Scientist: What surface does the binder cover on this target, a DUF3820 family protein from Bacteroidota? These are the sequences.

Target: MCPEILQQIITTPMPYGKYKGVMISDLPVYYLDWFSAQGFPKGKLGMLLATVFEIKTNGLQEIIDNLKQMFKDSSPL

Starting binder: SAAAIRRAAKKRFVKRLKKMAEAMLAEVEGDEAMKYLVKKLKKLIRLFDRILEEADAEEAAEEGGDDDEDEQ

Colleague: Two binder helices lie across a largely hydrophobic, helical patch. It includes the target's P3 and L6 near the N terminus, and I55, L60, I63 and M70 further along, with the acidic E54 and E62 alongside. Every structure and outcome here comes from prediction, and none from a binding measurement.

Scientist: The starting binder is our reference until something beats it. What about A23I, in the first helix, where alanine has no steady contact with the target?

Colleague: Predicted binding is improved. Isoleucine reaches the target's P3, and its larger side chain probably covers a proline ring that alanine is too short to reach. This design becomes the reference.

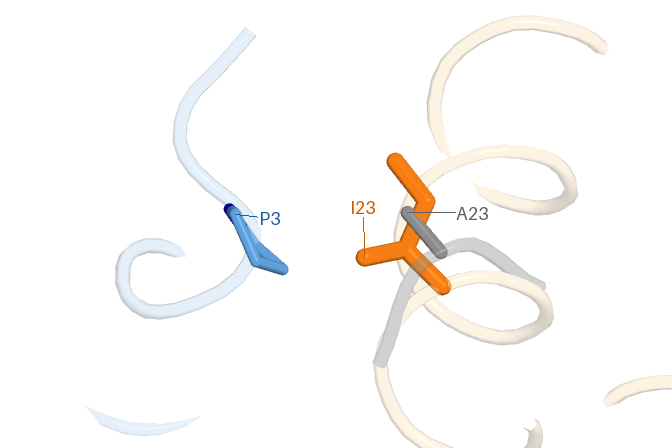
A23I beside the target's P3, with the old side chain in gray, the new one in orange and target residues in blue. These views use one predicted model apiece and draw its polar contacts as dashes; the text counts only contacts that most of the models share.

Scientist: Next is V14M/L41M. V14 grazes the target's L60, and L41, in the second helix, rests on its M70.

Colleague: That design scores below the reference, so neither swap stays. M14 reaches L60 and I63, M41 keeps M70, and the binder's K40 gains a salt bridge to D73, but its L47 loses I63. The longer side chains may disturb the existing fit, though either could be responsible.

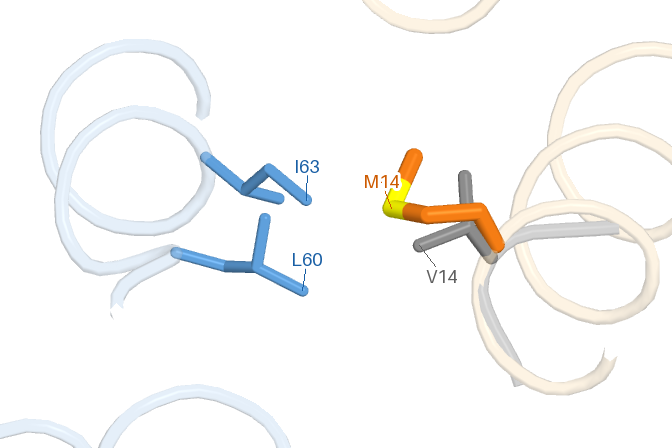
V14M with the target's L60 and I63.

Scientist: And L47F/F48Y? L47 lies against the target's E62, I63 and N66, and F48 against I63.

Colleague: It is expected to be a much weaker binder. The model cannot place it reliably, so there are no new contacts to read. Extra bulk at 47 or a hydroxyl at 48 could upset the packing around I63.

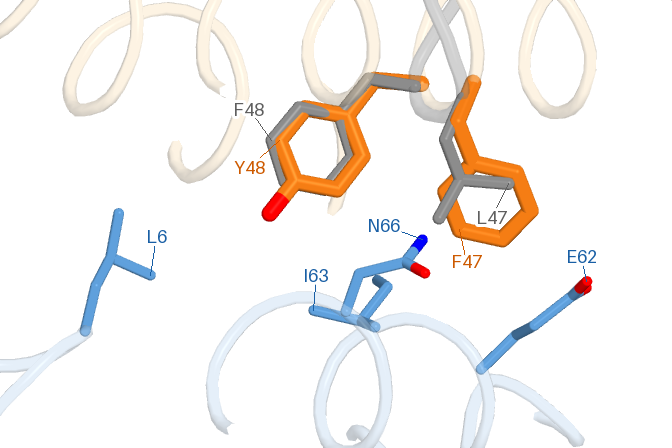
L47F/F48Y with the target's L6, E62, I63 and N66.

Scientist: What does F13K do? That phenylalanine touches the target's E54, I55 and L60.

Colleague: Predicted binding is sharply reduced, and the binder's position becomes uncertain. Lysine might look like a partner for E54, but it probably brings a charge onto the nonpolar surface of I55 and L60, where shedding water is costly.

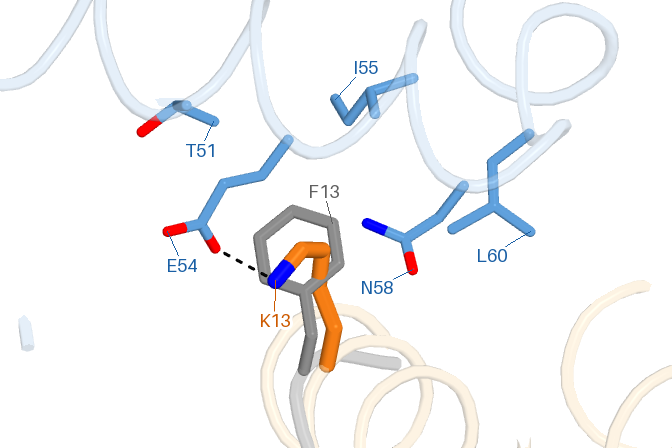
F13K with the target's T51, E54, I55, N58 and L60.

Scientist: Take M20L/F48S. M20 covers the target's M1, P3 and L6, while F48 meets I63.

Colleague: The pair is predicted to impair binding severely, with no dependable arrangement of the complex. Serine removes a large hydrophobic ring, and leucine puts a branched chain in place of a flexible one. Either could cost packing.

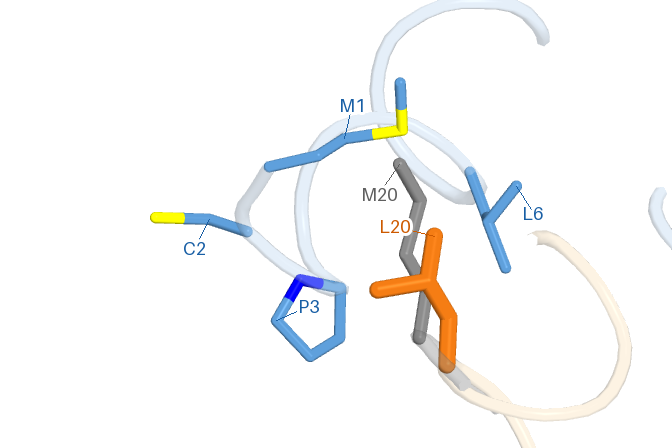
M20L with the target's M1, C2, P3 and L6.

Scientist: How about I51G, where isoleucine sits against the target's L60 and I63?

Colleague: It scores far below the reference, and no trustworthy binding mode emerges. Glycine removes the side chain covering that hydrophobic spot and also tends to loosen a helix. Both effects may contribute.

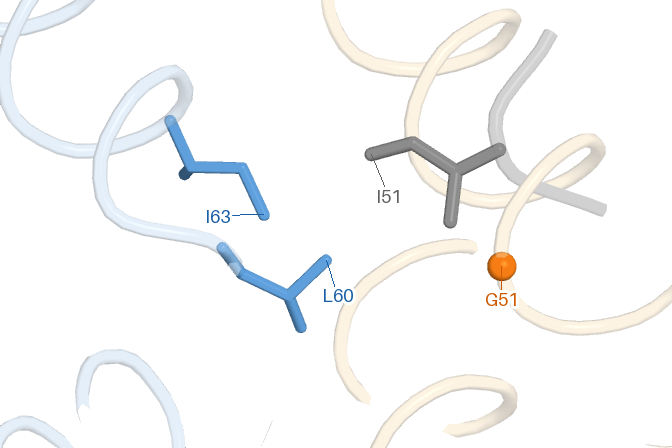
I51G with the target's L60 and I63.

Scientist: Then F13N/L37G. F13 contacts the target's E54, I55 and L60, and L37 contacts M70.

Colleague: Predicted binding is greatly reduced, and the model does not settle on a placement. A polar group at 13 may be as unwelcome as lysine, but the glycine also strips a leucine from the second helix, so the cause is ambiguous.

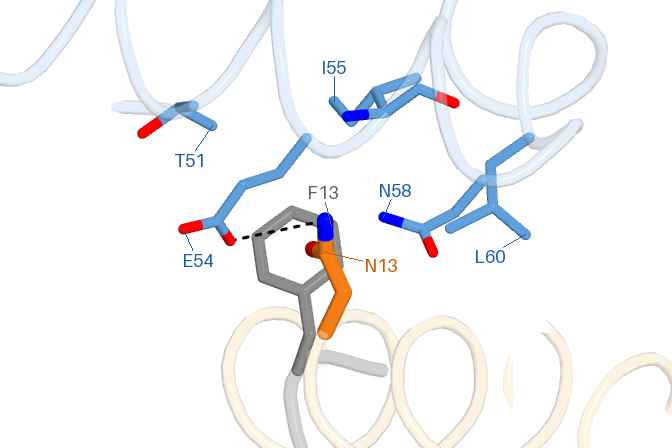
F13N with the target's T51, E54, I55, N58 and L60.

Scientist: What about L17V/L37A? These leucines touch the target's I63 and M70, respectively.

Colleague: This design is expected to be a far weaker binder. V17 touches L6 instead of I63, and A37 has no lasting contact. Both swaps stay nonpolar but shorten the side chain, which suggests that reach matters at one or both positions.

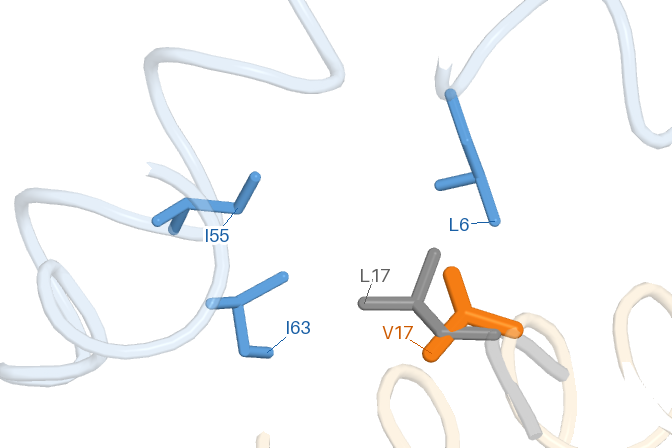
L17V with the target's L6, I55 and I63.

Scientist: And L41D/F48Y, with L41 on the target's M70 and F48 on its I63?

Colleague: It scores well below the reference, by a large margin, and its contacts are too uncertain to interpret. Aspartate would put a charge beside methionine, and tyrosine a hydroxyl near isoleucine. Both look like poor matches, but neither is tested alone.

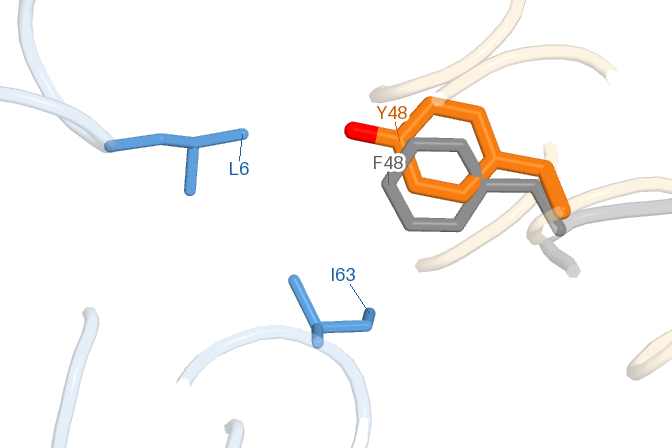
F48Y with the target's L6 and I63.

Scientist: Now Y36R/K40G, in the second helix. Y36 has no consistent target contact, and K40 leans on the target's M70.

Colleague: Together they are predicted to improve binding. R36 brushes D73 and S74, and G40 only grazes M70. Elsewhere, the binder's I23 gains M1 and its L37 gains F71. Removing the lysine may let the helices settle closer, or arginine may suit the acidic D73. We cannot separate those ideas, and both swaps join A23I in the reference.

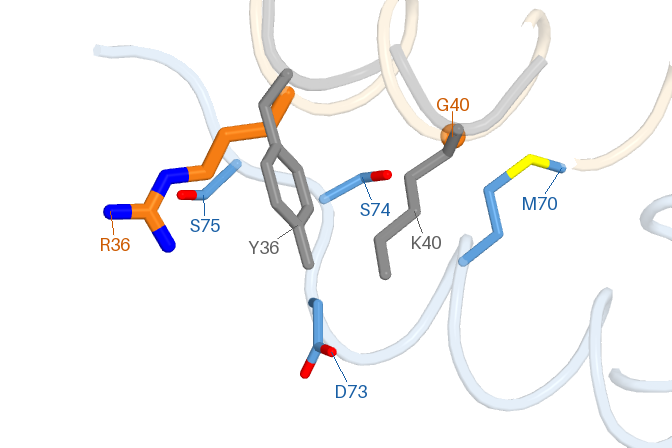
Y36R/K40G with the target's M70, D73, S74 and S75.

Scientist: What happens with L41I/F48W? The old residues still meet the target's M70 and I63.

Colleague: Predicted binding is heavily reduced, with no reliable docking. Both replacements are hydrophobic, so shape may be the problem: tryptophan is bulkier, and isoleucine branches closer to the backbone. Every design changing F48 fares badly, though each carries a second swap.

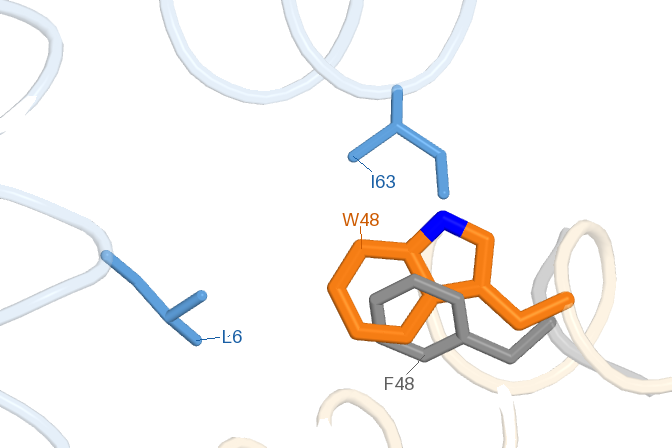
F48W with the target's L6 and I63.

Scientist: How does K19A fare? In the reference, that lysine touches the target's M1.

Colleague: Predicted binding is essentially unchanged. Alanine gives up the contact, which suggests that lysine adds little at this edge of the interface. The reference keeps K19.

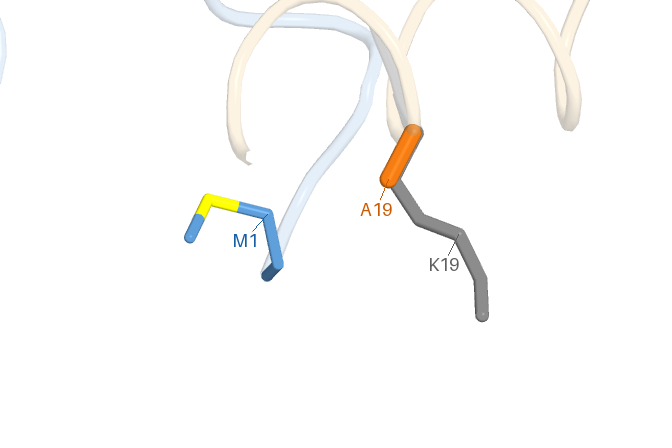
K19A with the target's M1.

Scientist: Consider F13V/K39R. F13 now touches the target's T51, E54, I55 and L60, while K39 makes no steady contact.

Colleague: That design is expected to be a stronger binder. V13 keeps E54 and L60, and R39 stays off the target. Nearby, the binder's K10 gains a backbone hydrogen bond with N58, V14 settles against L60, and R16 forms a salt bridge with E54. Unlike lysine or asparagine, valine keeps position 13 nonpolar, and its smaller size may let the neighbors approach. A contribution from R39 remains possible, and both swaps enter the reference.

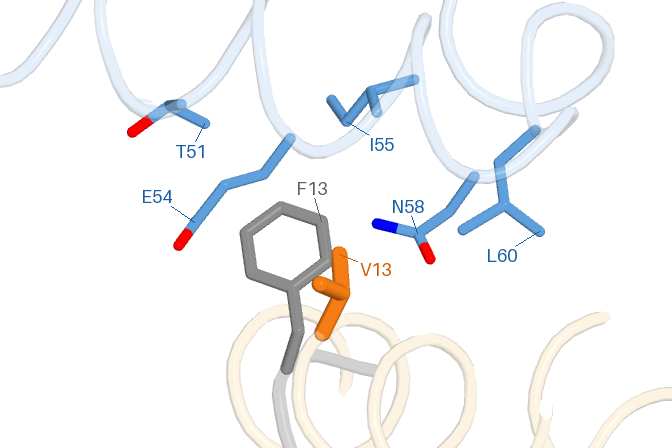
F13V with the target's T51, E54, I55, N58 and L60.

Scientist: What about K10R/M20V? K10 has that hydrogen bond and lies against the target's N58 and L60. M20 spans M1, P3, I5 and L6.

Colleague: The swaps are predicted to impair binding. Both new residues keep the same neighbors, but the hydrogen bond with N58 disappears and the binder's I23 loses M1. Arginine may shift the local geometry, or valine may fill its site less fully.

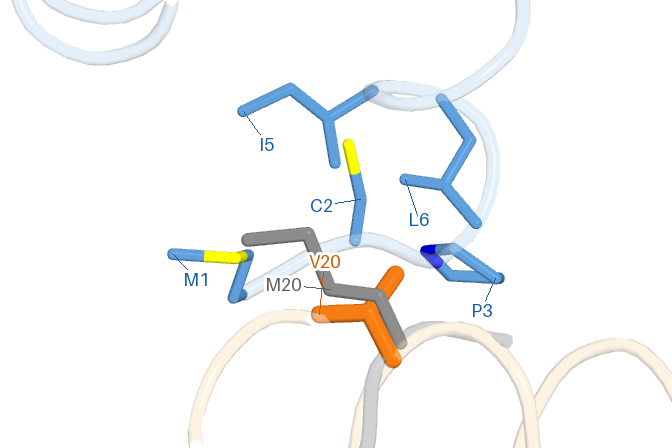
M20V with the target's M1, C2, P3, I5 and L6.

Scientist: And A57E/A61V, further along the second helix, where neither alanine has a steady target contact?

Colleague: It scores about level with the reference, which stays as it is. The new side chains also remain clear of the target, probably explaining why the added charge and bulk matter so little.

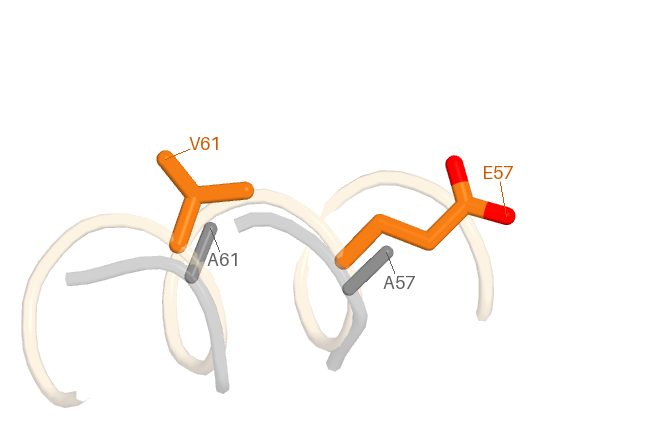
A57E/A61V, with no target residue close enough to be drawn.

Scientist: What does M20F do, given methionine's contacts with the target's M1, P3, I5 and L6?

Colleague: Predicted binding is reduced. Phenylalanine keeps P3, I5 and L6 but trades M1 for C2. A flexible, unbranched chain may follow this surface better than a rigid ring. That also fits the leucine and valine designs, although those include other swaps.

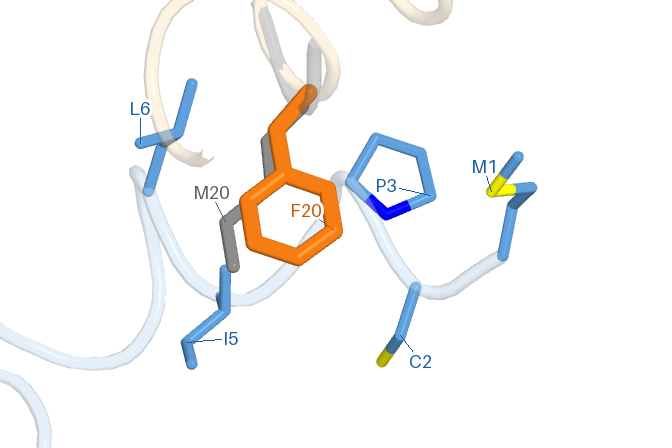
M20F with the target's M1, C2, P3, I5 and L6.

Scientist: Which design is best overall?

Colleague: The one carrying F13V/A23I/Y36R/K39R/K40G. It scores far above the starting binder, and its predicted interface is confident.

Its sequence is: SAAAIRRAAKKRVVKRLKKMAEIMLAEVEGDEAMKRLVRGLKKLIRLFDRILEEADAEEAAEEGGDDDEDEQ

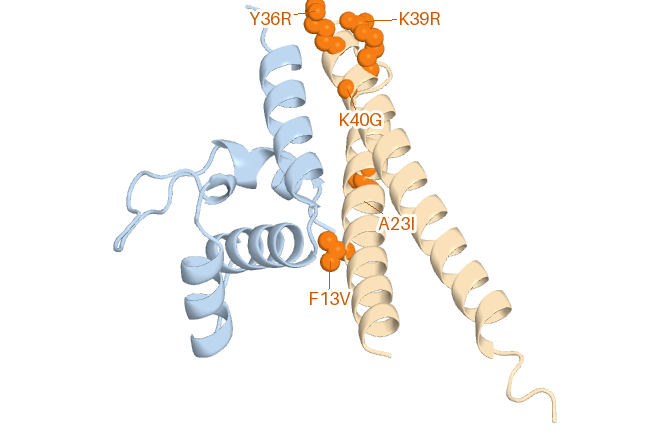
The final complex, with the target in pale blue, the binder in pale orange and side chains that differ from the start as orange spheres.

Scientist: So what does this target want from a binder?

Colleague: The predictions favor well-fitted hydrophobic side chains along both helices. On the first, that means methionine at 20 and isoleucine at 23 over the target's N terminus, leucine at 17 against I55 and I63, and a nonpolar residue at 13, where valine suffices. On the second, I51 covers L60, F48 meets I63, L47 lies along E62 and N66, and L37, L41 and L44 surround M70. Around this core, K10 hydrogen-bonds with N58, R16 pairs with E54, and arginine at 36 with glycine at 40 is favored as a pair. Positions 19, 57 and 61 appear tolerant.

The single swaps argue against lysine at 13, phenylalanine at 20 and glycine at 51. With less certainty, the paired swaps argue against replacing F48, shortening L17 or L37, or putting a charge at 41.